A methionine near the end of the target chain stands out at this site, with two strands and a helix of the binder gathered around it. The target is a ROK domain protein from Leptospiraceae, and its partner is a 68-residue minibinder. Every structure and outcome here is computed, not measured.

Target: MVILTLGTGLGGGWVYQGKLFDGYKGSGMEAGHVTYLPNGPLCGCGQRGCTETYFSASGFLNRYQEKTGNSLNSAEEFFDRNRKGETVASILLNEGIEALAQLCRGLIHTINPEKIVFTGGLVYSWDLFGNSLKERIQELIFPIFRTYTQILPGGNISGTLGAAALCMENQE

Starting binder: GYRIDIIAKKSAHSKKPKTKSVIVTDEELAPFTGVNEKEKVEEFMAIVIVHLYKNFGFRDVDIKATKL

Predicted starting complex, target first:
């Protein structure tokens, strides 16, 4: 299965047969830096138009500020404006959904994962984008894949992940 | 719920694996959308693997779930 982490940035990993597929020399999947549009926004990686610049907390906030001249304090505020029907927030979210759908299409066509599971803080807003994302992916993929890959939200496990990570870092 | 046993290494050649066990409750698994409890646990374990890799650089993770 593929895990996509929707947080400050866009992270990812491929888990195959219960193991991380870490690629050559442990340099695995950098899904957030797959290019959506070559002439798109400048990414922190130094390239332009990475999927991360379209669908991440930083990506939405940066594009909102660029389009409106106004800064939002958090991705939560960005999604609250979407819930209120703000036109600019809706345009930026729809652009993000397209970029994320194109990334998923690339993953499905290249590795045919059983599942793509989304996690991270932006999954709290799954009700705003999850169905549109699934519909767009179905339109973009070859018909044979439409019954294979499941597109799923992961549960909110940030507390449990934090506890596991802290204990491993602190070496009990 | 489940006991999740984790053995994590920075690489396959690491001489000092980190080990941890955590409990995942039925309530924590309930939001997962797997068709059964086993699939929900597998989704959870995959998220842990990717989290340990992306945030802490653990590239070799063995993970196992035991039903409580």
């Amino acid at each position: 299965m593929v895990i996509l982490t929707l947080g400050t940035g866009l992270g990812g990993g491929w888990v195959y047969q219960g193991k991380l597929f870490d690629g050559y020399k442990g340099s695995g999947m950098e899904a957030g830096h797959v290019t959506y549009l070559p002439n798109g926004p400048l990414c922190g990686c130094g390239q332009r138009g990475c999927t991360e610049t379209y669908f991440s907390a930083s990506g939405f906030l940066n594009r909102y500020q660029e389009k409106t001249g106004n800064s939002l304090n958090s991705a939560e505020e960005f999604f609250d404006r979407n819930r209120k029907g703000e036109t600019v927030a809706s345009i930026l979210l729809n652009e993000g959904i397209e970029a994320l759908a194109q990334l998923c299409r690339g993953l499905i066509h290249t590795i045919n994962p059983e599942k793509i599971v989304f996690t991270g803080g932006l999954v709290y807003s799954w009700d705003l984008f999850g169905n549109s994302l699934k519909e767009r992916i179905q339109e973009l993929i070859f018909p044979i894949f439409r019954t294979y890959t499941q597109i799923l939200p992961g549960g909110n496990i940030s507390g449990t992940l934090g506890a596991a990570a802290l204990c491993m870092e602190n070496q009990e | 719920g489940y006991r999740i046993d984790i053995i994590a290494k920075k690489s396959a050649h690491s001489k000092k694996p980190k080990t941890k066990s955590v409990i995942v409750t039925d309530e924590e698994l309930a939001p997962f959308t797997g068709v059964n409890e086993k699939e929900k646990v597998e989704e959870f374990m995959a998220i842990v693997i990717v989290h340990l890799y992306k945030n802490f650089g653990f590239r070799d993770v063995d993970i196992k779930a035991t039903k409580l």

That methionine is target M168. The binder's second helix also runs along target M1, I3, V15 and L20, while its first helix and the following loop meet target P153 through T160. Each design below makes replacements in the running best, initially the starting binder.

If K54→E is made, the binder is predicted to bind better. The lysine forms a salt bridge with target E30 and hydrogen-bonds to the backbone of target G12 and M29. Glutamate still bonds to G12, and also lies against target G11 and hydrogen-bonds to target T5. A carboxylate accepts hydrogen bonds well, so it may suit this threonine and its glycine-rich surroundings. E54 is carried forward.

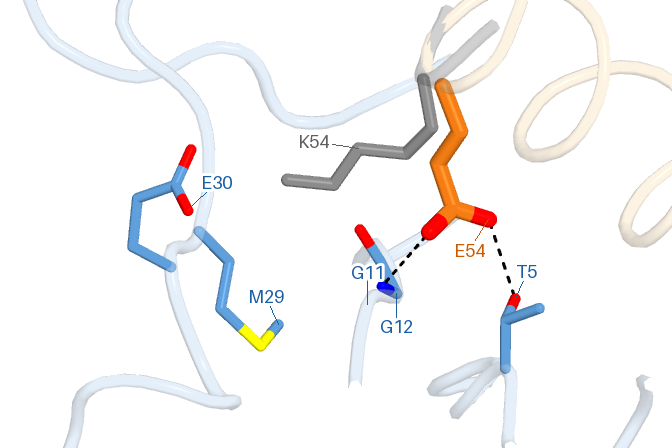
K54→E near target T5, G11, G12, M29 and E30, with the old side chain gray, the new one orange and target residues blue. The close-ups each come from a single predicted structure, whose polar contacts are dashed; the text counts only contacts that most of the models share.

With K18→M + K20→N, the binder's modelled hold is essentially unchanged. Position 18 loses its hydrogen bond to the target Q171 backbone but lies along target M168 through Q171, while the asparagine bonds to the target A165 backbone. Binder E28 loses a bond to target T160. Gains and losses may cancel, and neither replacement is kept.

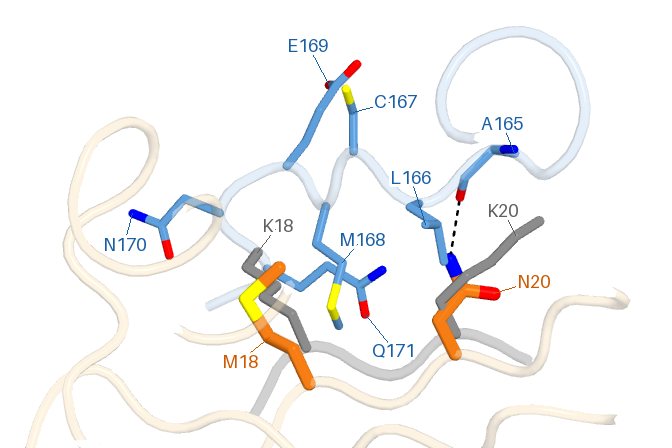
K18→M + K20→N beside target A165 through Q171.

In the event of V22→M + I47→T, predicted affinity stays about level. The methionine extends from target T160 to L161, and threonine touches target T119 and I157 just as isoleucine does, perhaps because both branch close to the backbone. The running best stands.

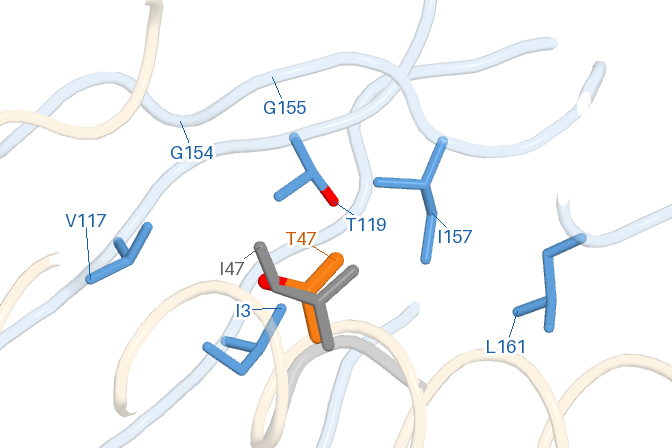
I47→T among target I3, T119, I157 and L161.

The model's verdict on R59→I is much the same binding. Isoleucine stays against target G26 but cannot make arginine's hydrogen bond to that residue's backbone, which suggests the bond adds little. The binder keeps R59.

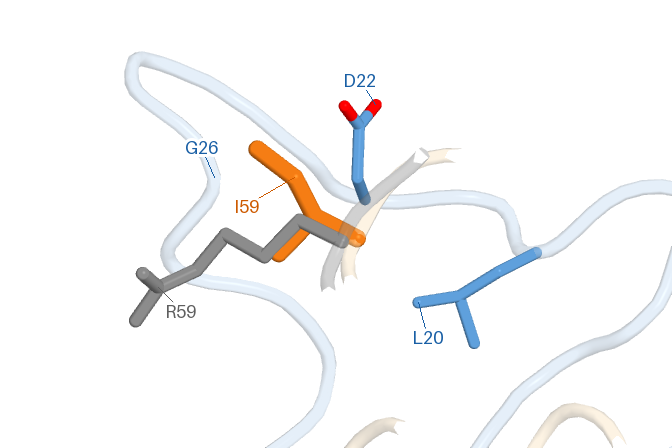
R59→I near target L20, D22 and G26.

The V24→E variant underperforms the running best in predicted binding. Valine only grazes target T160, and glutamate finds no steady partner. On the same binder strand, K20 loses target A164 and V22 loses T160, so the longer, charged side chain may unsettle its neighbors. It is dropped.

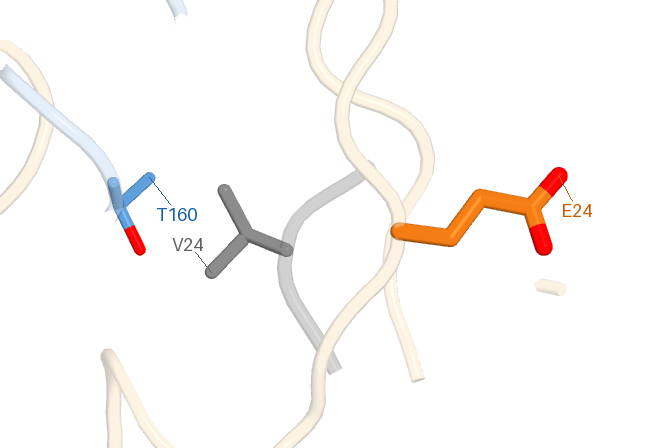
V24→E beside target T160.

If Y53→F + E54→S is made, the binder is expected to bind worse. Phenylalanine preserves tyrosine's contact with target L20, but serine hardly reaches target G12 and lacks glutamate's hydrogen bonds to target T5 and G12. That loss is the likelier cause, though the pair cannot prove it. Both are discarded.

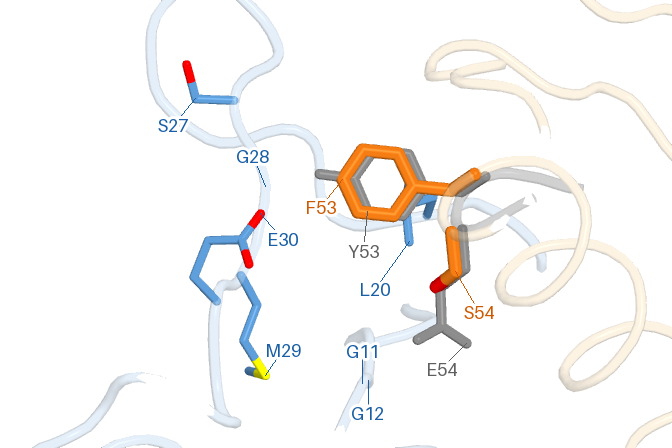
Y53→F + E54→S near target G11, G12, L20 and S27 through E30.

With E43→M, the computed hold on the target tightens. Glutamate touches target V117 and hydrogen-bonds to the target G155 backbone. Methionine gives up the bond and settles among target M1, K115, V117 and L152. A flexible, nonpolar side chain plausibly suits this patch, where even the lysine offers a hydrocarbon stem. M43 joins the running best.

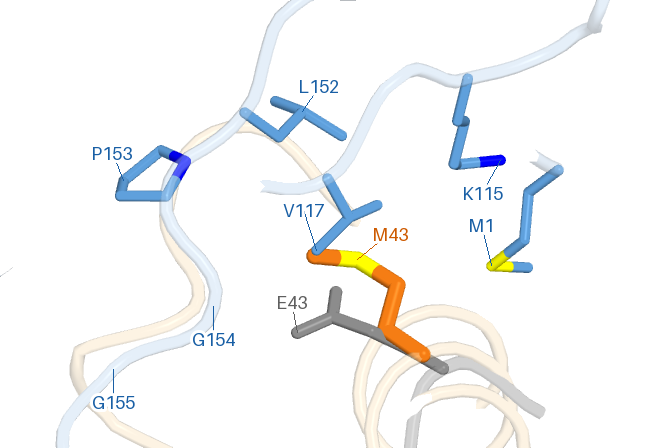
E43→M among target M1, K115, V117, L152 and G155.

Given K20→A + F44→V, affinity is predicted to increase. Alanine retains contact with target C167, and valine keeps target I157 while letting go of T160. Binder I23 and E28 gain hydrogen bonds to target T160, and E28 now rests against I157, although binder E54 loses some contact with target G12. Smaller side chains may let this region sit closer. Both replacements go forward.

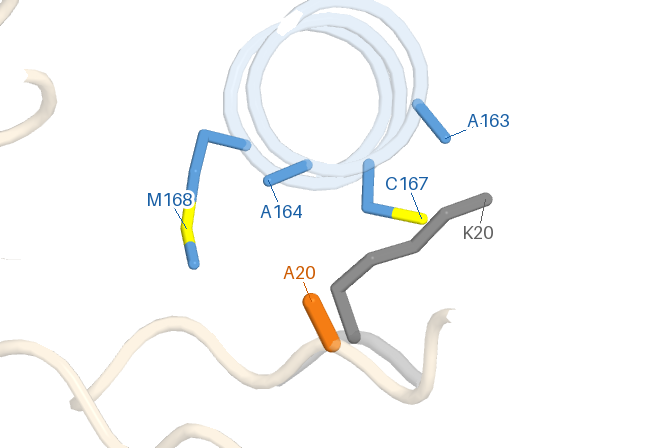
K20→A beside target A163, A164, C167 and M168.

For A8→M + E28→I, the model reports impaired binding. Position 8 meets target M168 either way, but binder I6 and K18 lose that contact, possibly through crowding. Isoleucine only skims target I157 and T160 and cannot reproduce glutamate's hydrogen bonds to T160. Either replacement could be responsible, and neither stays.

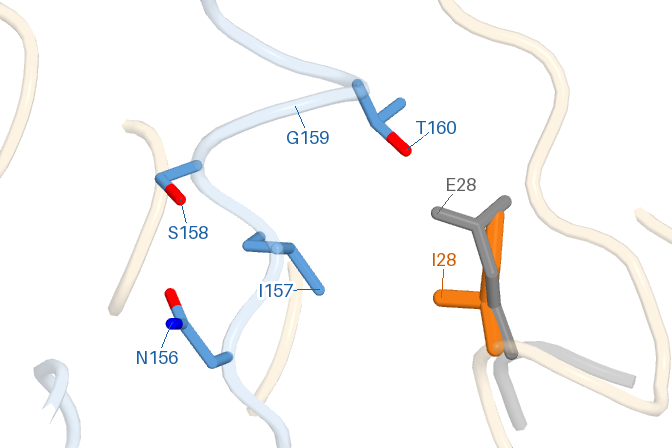
E28→I beside target N156 through T160.

The V24→A + H51→W variant roughly parallels the running best in modelled binding. Alanine, like valine, just brushes target T160. Tryptophan covers target A165 as well as histidine's partner, target L161, but binder I47 loses L161 and binder A8 and F58 lose target M168. Contact seems merely redistributed, and the pair is set aside.

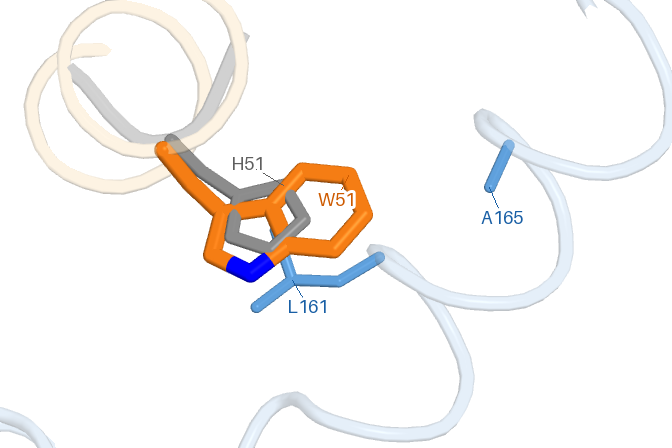
H51→W near target L161 and A165.

If P31→G + Y53→N is made, the prediction is better binding. Position 31 remains at the fringe of target G155, and asparagine touches target L20 as tyrosine does. Binder R59 shifts its hydrogen bond from the backbone of target G26 to that of K25. These small changes do not explain the gain. Both replacements enter the running best.

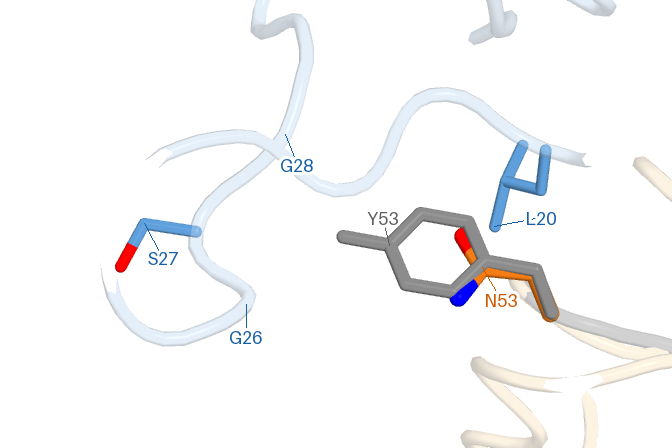
Y53→N near target L20, G26, S27 and G28.

With V24→Y + I47→L, the predicted hold loosens. For all its bulk, tyrosine only grazes target I157 and T160, as valine does. Leucine keeps target I3 and I157 but trades L161 for T119. An awkward ring or altered branching could be at fault, though the contacts do not settle which. Neither is kept.

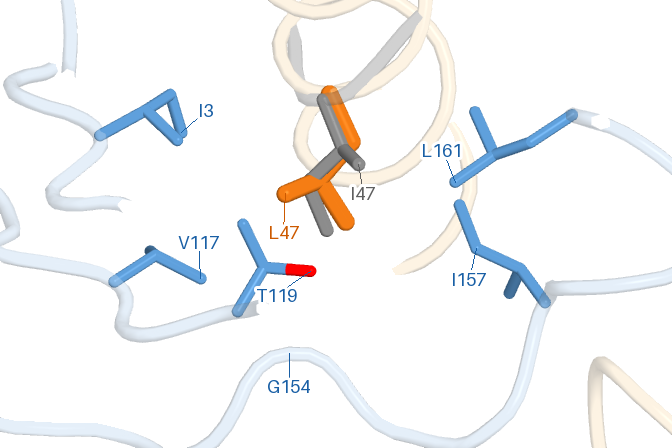
I47→L among target I3, T119, I157 and L161.

In the event of F32→L, affinity is expected to stay about where it is. The ring spans target G154, G155 and I157, whereas leucine reaches only G154. New hydrogen bonds elsewhere, including one from binder E28 to the target G159 backbone, may compensate. The binder retains F32.

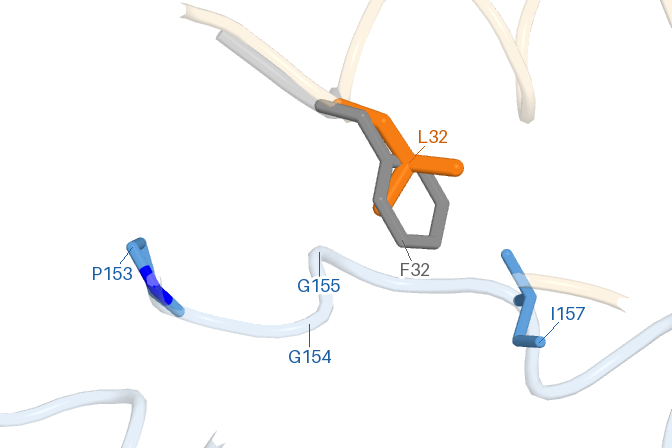
F32→L beside target P153, G154, G155 and I157.

The model returns essentially unaltered binding for V24→N + R59→T. Asparagine turns a glancing contact with target T160 into a hydrogen bond. Threonine loses arginine's bond to the target K25 backbone and only brushes target L20, D22 and G26. The trade appears even, and the running best stands.

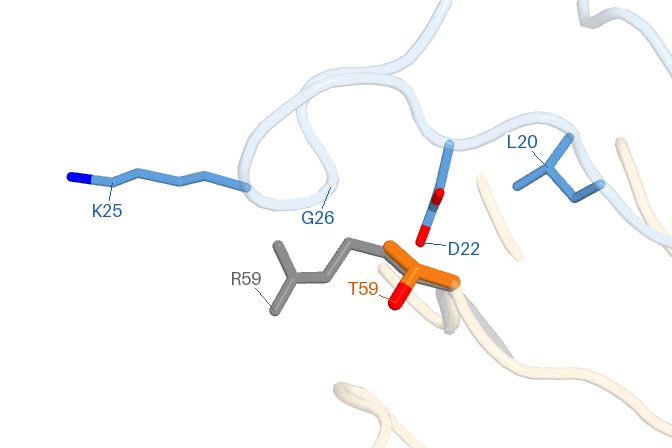
R59→T near target L20, D22, K25 and G26.

The F32→Y + V35→R variant's computed binding falls short of the running best. Tyrosine keeps the ring's contacts and adds a hydrogen bond to the target G155 backbone, but arginine abandons valine's partner, target L152. Binder M43 also loses L152, and binder E39 loses its salt bridge with target K115. A long, positive side chain may disturb this corner, though its effect is not isolated. The pair is dropped.

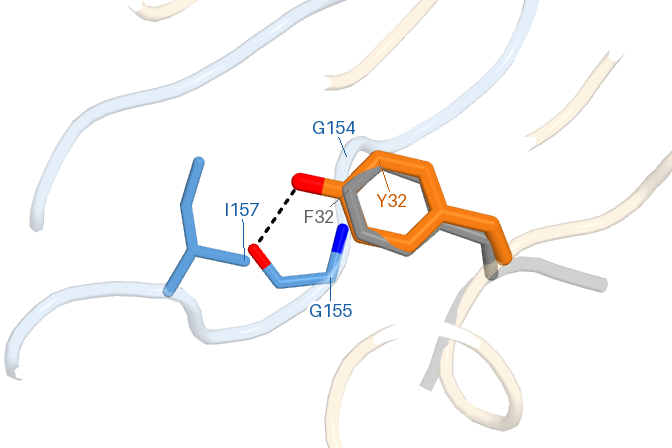
F32→Y beside target G154, G155 and I157.

If K18→I is made, the binder is predicted to bind about equally well. Isoleucine keeps target M168 and Q171 and adds target E172, which also forms a salt bridge with binder K10. Position 18 apparently does not need its charge, but the replacement is not adopted.

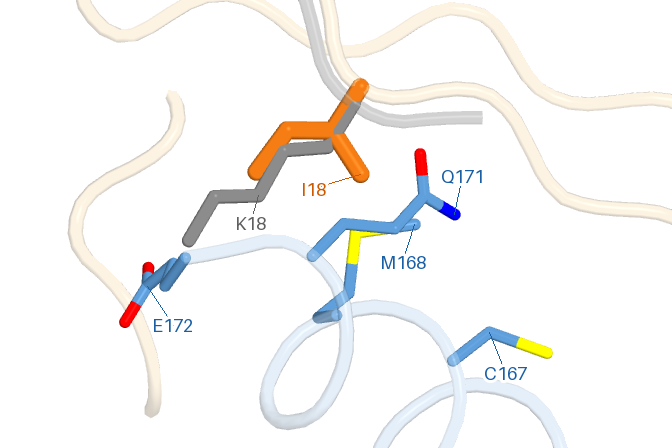
K18→I near target C167, M168, Q171 and E172.

With R59→I, now made in the updated running best, the modelled hold is again about the same. The bond to the target K25 backbone disappears, and isoleucine only skims target L20, D22 and G26. This position seems tolerant, and the arginine stays.

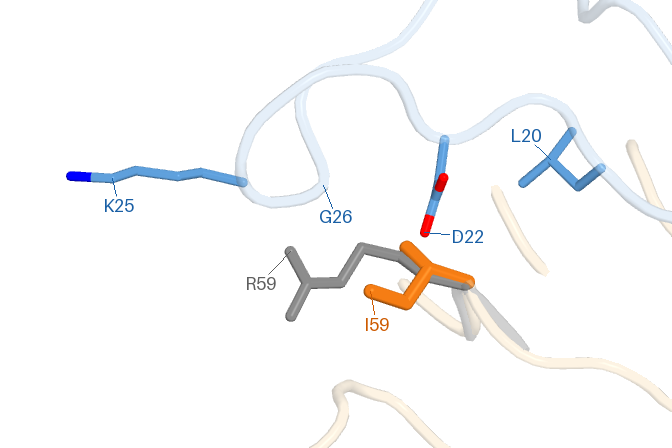
R59→I near target L20, D22, K25 and G26.

The best design overall carries K20→A + P31→G + E43→M + F44→V + Y53→N + K54→E. It is predicted to bind far better than the start, with a confidently modelled interface.

Final binder: GYRIDIIAKKSAHSKKPKTASVIVTDEELAGFTGVNEKEKVEMVMAIVIVHLNENFGFRDVDIKATKL

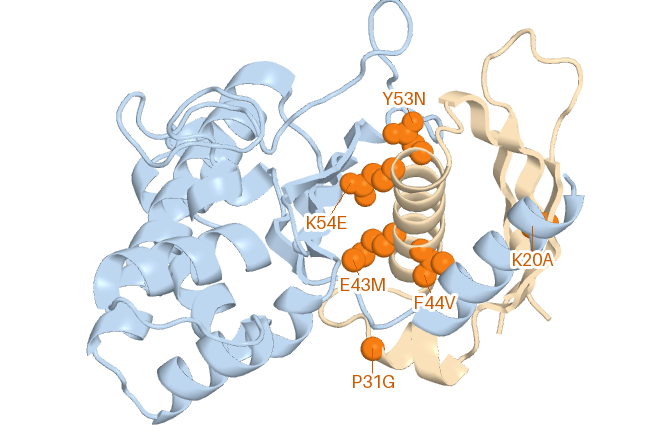
The final complex, with the target pale blue, the binder pale orange and side chains that differ from the start as orange spheres.

The predictions favor a binder helix with a largely nonpolar face and a well-placed polar anchor. The clearest evidence comes from single replacements: methionine at binder position 43 for the patch around target V117 and L152, and glutamate at 54 for target T5 and the G12 backbone. Between them, binder A46, I47, I49 and V50 cover target I3, V15, L20 and I157. Binder I6, A8, K18, L52 and F58 surround target M168.

Paired replacements give more tentative guidance. They favor smaller side chains at binder positions 20 and 44, glycine at 31 together with asparagine at 53, a hydrogen-bonding glutamate at 28 for target T160, and a compact nonpolar residue at 35 for target L152. Binder positions 18 and 59 manage without a charge, and 32 without a ring. The predictions argue against glutamate at binder position 24 and, less certainly, against serine at 54, isoleucine at 28 with methionine at 8, tyrosine at 24 with leucine at 47, and arginine at 35.